# Designing a nanobody against 3-dehydroquinate dehydratase

Our target is 3-dehydroquinate dehydratase from Paracoccaceae: MIGFITCQTRGTADRLLADLADRLVQAGRPVIGMVRAQAPQSFECEMHLRLLPGGEIRAISQDLGKGASGCSLDAGALEEVVARVAAALERAGPETVVVLNKFGKQEAAGRGCRELIAQAMVSDLPVLLSVPPETRAEFDAFAEGLAEEIVPDIQALEAFLSREAA

Our starting nanobody, numbered sequentially along its chain, is: QVQLQESGGGLVQPGGSLRLSCAASGFTISSYLMNWVRQAPEKGLEWVSAIGGRNGRTYYKDSVKGRFTVSRDNAKNTLYLQMNSLKPEDAAQYYCAKGFPALALEEKYRGQGTQVTVSS

Co-folded model of the target and the binder:
Amino acid sequence: MIGFITCQTRGTADRLLADLADRLVQAGRPVIGMVRAQAPQSFECEMHLRLLPGGEIRAISQDLGKGASGCSLDAGALEEVVARVAAALERAGPETVVVLNKFGKQEAAGRGCRELIAQAMVSDLPVLLSVPPETRAEFDAFAEGLAEEIVPDIQALEAFLSREAA
Amino acid sequence: QVQLQESGGGLVQPGGSLRLSCAASGFTISSYLMNWVRQAPEKGLEWVSAIGGRNGRTYYKDSVKGRFTVSRDNAKNTLYLQMNSLKPEDAAQYYCAKGFPALALEEKYRGQGTQVTVSS
């Protein structure tokens, strides 16, 4: 099943998914995917992902020659992260939890994490991600009846995973 | 070669029931997410129901919840759709499909379909 959260406050969903991933790792649960991260001494507009497992941080924004004042998505870097997660999913065991960053503009356009969600569901692995309000309609069309909206709360996310393990 | 063959369609009155079958060969249905999709005349494909591979969890479009039941017989490698309380809006060509719903709607991995007609 796909579990998702939608938050109106920016960054709230990112923190919840990162906290969940950390709790799962600490509990010894296999986790594959990515969460939003901040690199040391980076600008607020810079975008980073922390890969799971292992915690490697990868930049997914780029400077188009304007220094730190102009950040944009580096689609190539994002696709490289996606490919690494896809390869890890091929080897994932049945107890694995898949945590993905979000279903955003890239996913609504048929790129980014879209294929990872499908790959995880075909493998019967639970998927957790955020769905921003602006891409909710596209997500609903993509996921159909395979998704459950979860209250944006750490205990609700853990309860969802307990139901999936049963 | 992956093959899917739907059967069990027919003519039924409103409120009636039908059971559709999808015989699969070339792969094991219990290893994949399997779907029922449908297409009414002059309309696009619509996802109806799915059953998860190993976990066997079932999923339904809201408009069919409580009326339709997806199931499978792994020994026969066959997917089923029990359709009860049929309505005129359920009339369509029904297909089974392998994979994630959005990809199954776009993929060639559907059978030839079976026609369900609901007439007053």

Every structure and outcome I describe is computed by a model, not measured in an experiment.

## Round 1: G53Y

The prediction for G53Y places it far below the starting design. G53, in the nanobody's CDR2, makes a backbone hydrogen bond to target D124. With tyrosine there, the model cannot place the nanobody reliably. I infer that this turn needs glycine's small size or backbone freedom, and we keep the starting design.

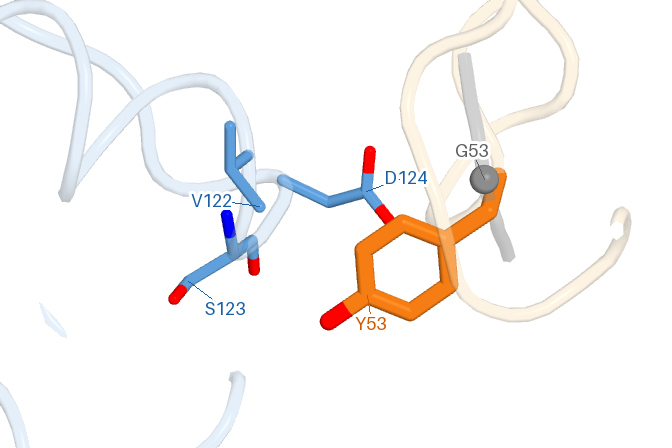
G53Y laid onto the earlier pose, with the old residue gray, the new one orange, and target V122, S123 and D124 blue. In every panel, a dashed line is a polar contact in that particular model; the discussion ignores those that don't recur across predictions.

## Round 2: S31T+Y59H

Here's my read on S31T+Y59H: a large predicted loss in affinity. S31, in CDR1, has no lasting contact, while Y59, in CDR2, rests against target M1 and L146. The mutant has no dependable binding position. I suspect the smaller, more polar histidine suits those hydrophobic neighbours poorly, though the two mutations aren't separated.

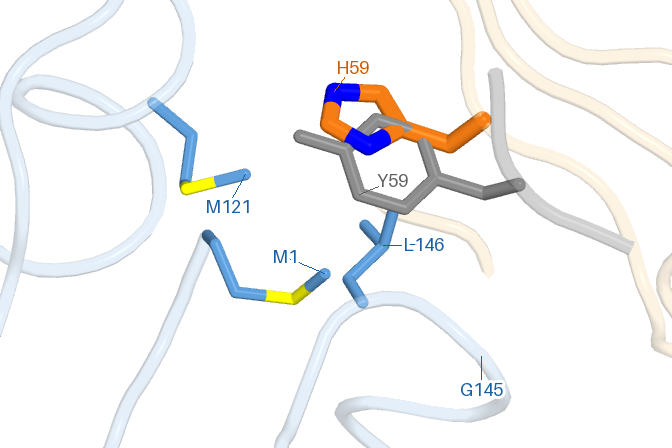
Y59H beside target M1, M121, G145 and L146.

## Round 3: L103Y

Introducing L103Y is predicted to raise binding to the target. This CDR3 leucine only grazes target R114 and A118. Tyrosine hydrogen-bonds to target R114 and E115 and lies against E115 and A118. A ring with a polar tip seems well matched to a helix offering both charged groups and a small hydrophobic surface. We carry L103Y forward.

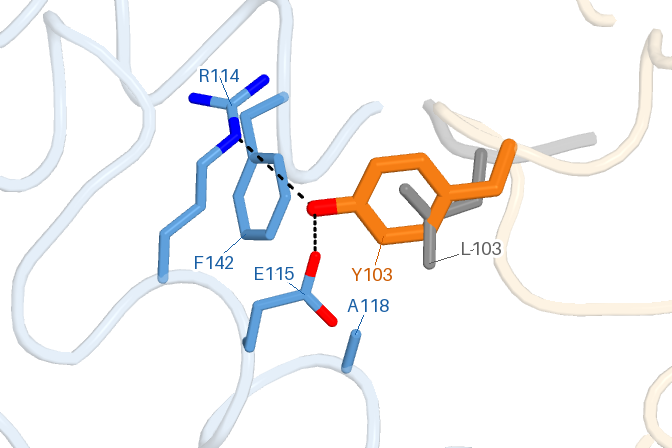
L103Y with target R114, E115, A118 and F142.

## Round 4: Y59A

Given Y59A, the model expects much weaker binding than for the best design so far. The ring's contacts with target M1 and L146 disappear, and the nanobody docks differently, with A59 against target A118 and V122. That suggests the tyrosine helps set the orientation of the whole binder.

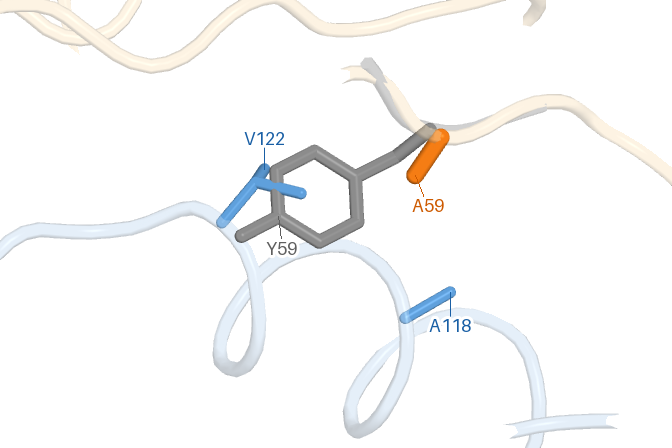
Y59A near target A118 and V122, with the old binder laid onto the new pose.

## Round 5: I29V+A102E

Bottom line on I29V+A102E: improved predicted binding. Position 29, in CDR1, makes no consistent contact before or after. In CDR3, E102 keeps alanine's contact with target F142 and adds a salt bridge to target R114.

Meanwhile, framework W47 loses touch with target L146, and binder R54 loses a salt bridge to target D124. The new charge pair plausibly outweighs those losses, but I can't exclude a contribution from I29V. Both mutations join L103Y.

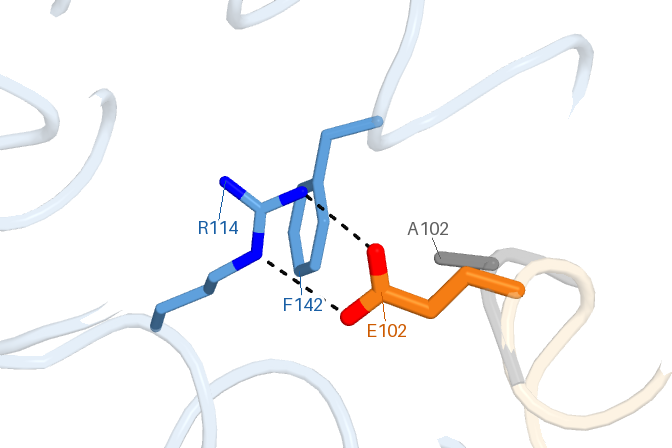
A102E alongside target R114 and F142.

## Round 6: R57L+Y59R

The model ranks R57L+Y59R far below the best design so far. Both original CDR2 residues touch target M1; R57 also forms a salt bridge with target E164, and Y59 meets target L146. Afterwards, no convincing complex emerges. Removing a charge pair and an aromatic contact together may simply cost too much.

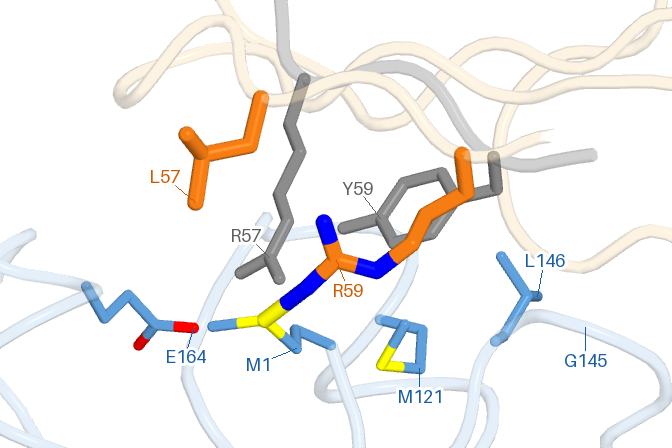
R57L+Y59R near target M1, L146 and E164.

## Round 7: F100Y+Y103L

My read on F100Y+Y103L is a steep drop in modelled affinity. F100, in CDR3, nestles among target I2, A118, M121, F142 and L146. Tyrosine there gains a hydrogen bond to the F142 backbone but loses I2. The binder shifts, and its P101 leaves target E144.

Leucine at 103 also gives up the bond to target E115 and the contact with A118. A hydroxyl may fit the hydrophobic patch poorly, but undoing round 3 probably hurts as well.

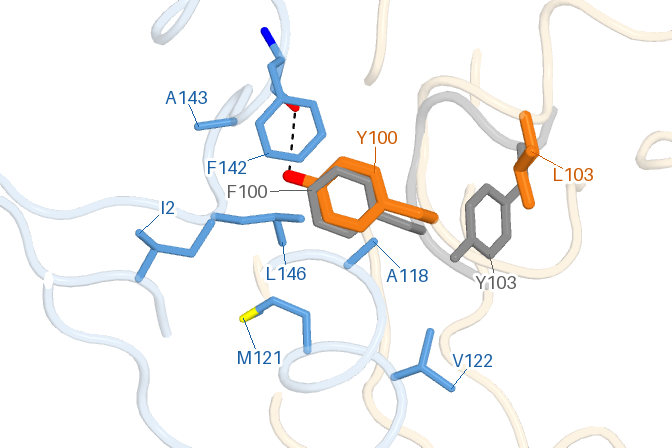
F100Y+Y103L among target I2, A118, M121, F142 and L146.

## Round 8: P101V

Introducing P101V is expected to lower binding sharply. This CDR3 proline sits against target E144 and L146, and with valine the model finds no trustworthy arrangement. Since valine is also hydrophobic, my inference is that proline's ring matters, perhaps by holding the loop in shape for its neighbours.

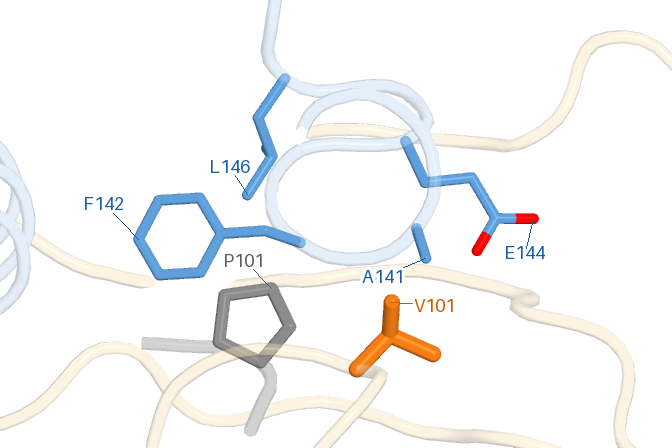
P101V with target A141, F142, E144 and L146.

## Round 9: R54Y+N55F

Given R54Y+N55F, the model expects essentially unaltered binding. Both CDR2 positions keep their backbone hydrogen bonds to target D124. Position 54 trades a bond to the target's S123 backbone for contacts with P94 and D124, and position 55 still leans on D124.

Elsewhere, binder L33 and R57 gain packing against target M121 and E164 respectively, while binder G53 loses its D124 bond. The exchanges apparently cancel, and neither mutation is kept.

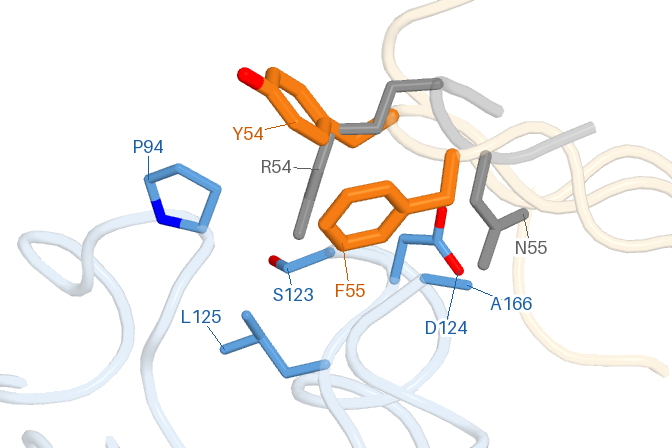
R54Y+N55F beside target P94, S123 and D124.

## Round 10: E102M+Y103F

Bottom line on E102M+Y103F: much poorer computed binding. Methionine still touches target F142 but cannot form the salt bridge to R114. Phenylalanine lacks the hydroxyl that bonded to target E115 and only brushes that helix. Binder G53 also loses its bond to target D124. Taken together, hydrophobic bulk seems a poor substitute for this polar pair in CDR3.

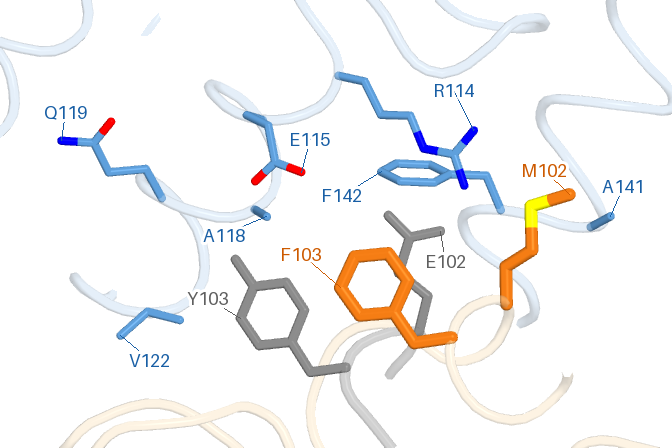
E102M+Y103F near target R114, E115, A118 and F142.

## Round 11: G52R+Y59F

The calculation puts G52R+Y59F far below the best design so far. In CDR2, G52 scarcely reaches target D124, whereas arginine forms salt bridges with D124 and E164. F59 retains the contacts with target M1 and L146.

However, binder G53 loses its D124 bond, and binder R57 comes off M1. Crowding at 52 or the missing hydroxyl at 59 could be responsible; the contacts alone don't explain so large a drop.

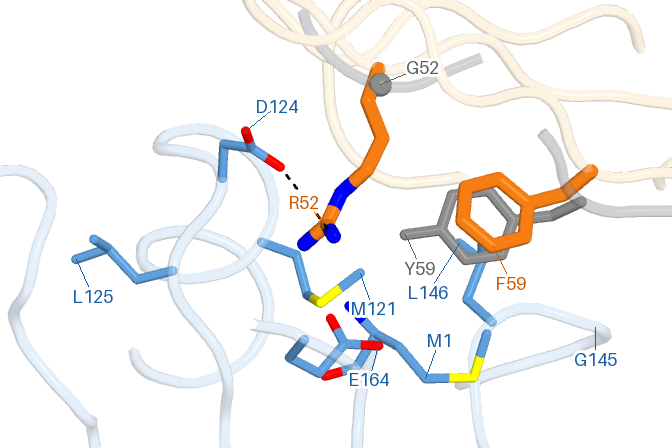
G52R+Y59F with target M1, D124, L146 and E164.

## Round 12: L33W+G53K

Here's my read on L33W+G53K: predicted affinity falls a long way. L33, in CDR1, lightly touches target M121, V122 and L146, and G53 supplies its backbone bond to target D124. With both enlarged, the docking becomes uncertain. This fits the idea that 53 needs glycine, although tryptophan may cause crowding of its own.

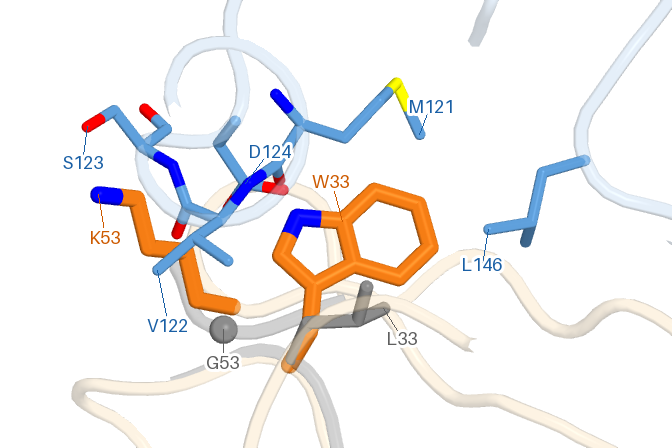
L33W+G53K laid onto the earlier pose, near target M121, V122, D124 and L146.

## Round 13: V29I+E102R

Introducing V29I+E102R is predicted to weaken binding greatly. Position 29 returns to isoleucine and still makes no regular contact. Arginine at 102 keeps touching target F142, but it puts a positive charge beside target R114, where glutamate made a salt bridge. Swapping attraction for repulsion is the likeliest explanation.

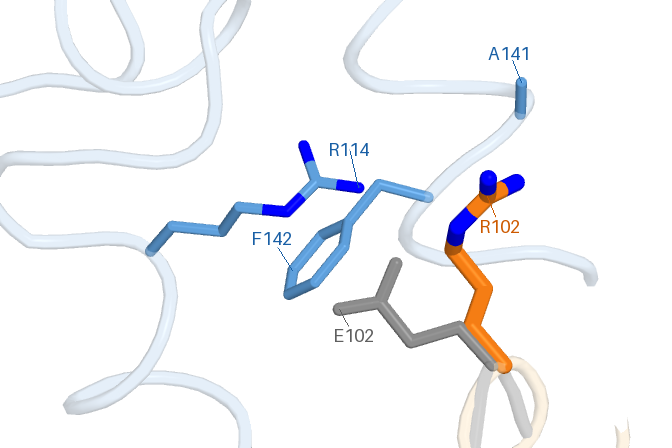
E102R alongside target R114, A141 and F142.

## Round 14: N55R+E106N

Given N55R+E106N, the model expects improved binding. N55 rests against target D124 and makes a backbone hydrogen bond to it. Arginine keeps that bond, adds a salt bridge to D124, and hydrogen-bonds to the backbones of target D124 and E164, although binder G53 loses its D124 bond.

Position 106, in CDR3, has no stable contact either way. I favor the arginine's match to this acidic patch as the explanation, but it isn't tested alone. We carry both mutations forward.

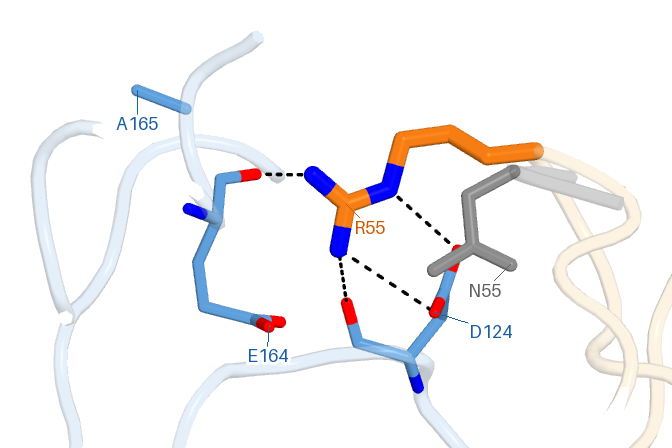
N55R with target D124, E164 and A165.

## Round 15: Y59L

Bottom line on Y59L: far poorer predicted binding than the best design so far. Tyrosine covers target M1 and L146, and leucine might seem a reasonable partner for both, yet the model cannot settle on a complex. Hydrophobic character alone appears insufficient; tyrosine's flat shape, reach or hydroxyl may matter.

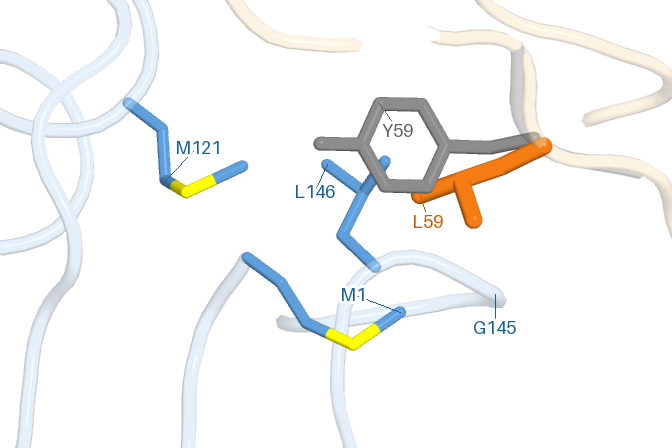
Y59L laid onto the earlier pose, beside target M1, M121, G145 and L146.

## Round 16: R55E+P101N

Modelling R55E+P101N places it far below the best design so far. R55 engages target D124 and E164, and P101 meets target E144 and L146; the mutant has no reliable placement. Glutamate would probably be repelled by that acidic patch, but replacing the proline is already costly in round 8, so either mutation could be enough.

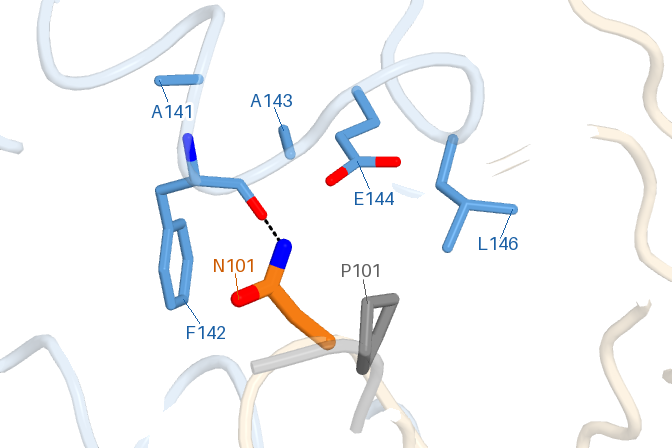
P101N near target F142, E144 and L146.

## Round 17: Y59R+F100L

My read on Y59R+F100L is a large loss in expected affinity. R59 keeps contact with target M1 and L146 and even adds a salt bridge to E164. L100 still touches target A118, M121 and F142, but no longer reaches I2 or L146.

Binder R57 also slips off target M1, and binder Y103 stops packing against target E115 and A118. The added charge pair apparently cannot make up for a looser fit, and neither mutation is kept.

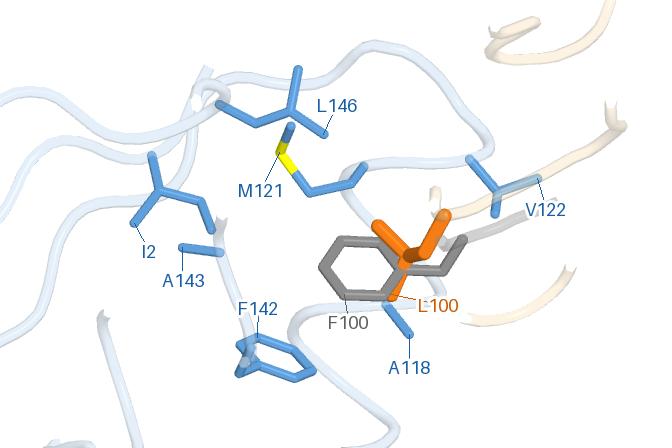
F100L among target I2, A118, M121, F142 and L146.

## What this target wants from a binder

The best design overall comes from round 14 and carries I29V+N55R+A102E+L103Y+E106N. It is predicted to bind far better than the start, with a confidently modelled interface.

Its sequence is: QVQLQESGGGLVQPGGSLRLSCAASGFTVSSYLMNWVRQAPEKGLEWVSAIGGRRGRTYYKDSVKGRFTVSRDNAKNTLYLQMNSLKPEDAAQYYCAKGFPEYALNEKYRGQGTQVTVSS

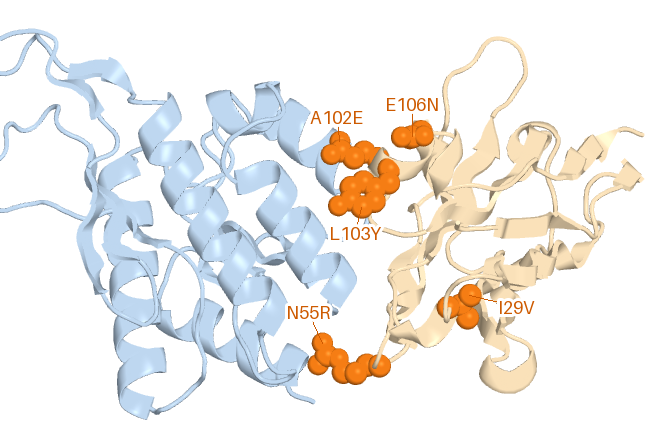
The whole final complex, with the target pale blue, the binder pale orange, and side chains that differ from the start as orange spheres.

The predictions favor a closely fitted hydrophobic centre. Binder F100 spans target I2, A118, M121, F142 and L146, with the rigid P101 beside it against target E144 and L146. Binder Y59 covers target M1 and L146, and every variant replacing it fares far worse.

Around that centre, they favor complementary polar groups: an acid at binder 102 for target R114, a tyrosine at 103 to hydrogen-bond with target E115, and arginines at 55 and 57 for target D124 and E164. Among the gains, only L103Y is isolated, and I29V and E106N may just be passengers. Binder W47 adds contact with target E144 and G145, and binder R54 with target P94; positions 54 and 55 also tolerate an aromatic pair in place of the original residues.

Finally, the predictions argue against a positive charge at 102, a purely hydrophobic pair at 102 and 103, bulk at 53, and replacing Y59 or P101. On less direct evidence from paired mutations, they also discourage changing F100, enlarging G52 or putting an acid at 55. New salt bridges appear to pay off when the central packing stays intact.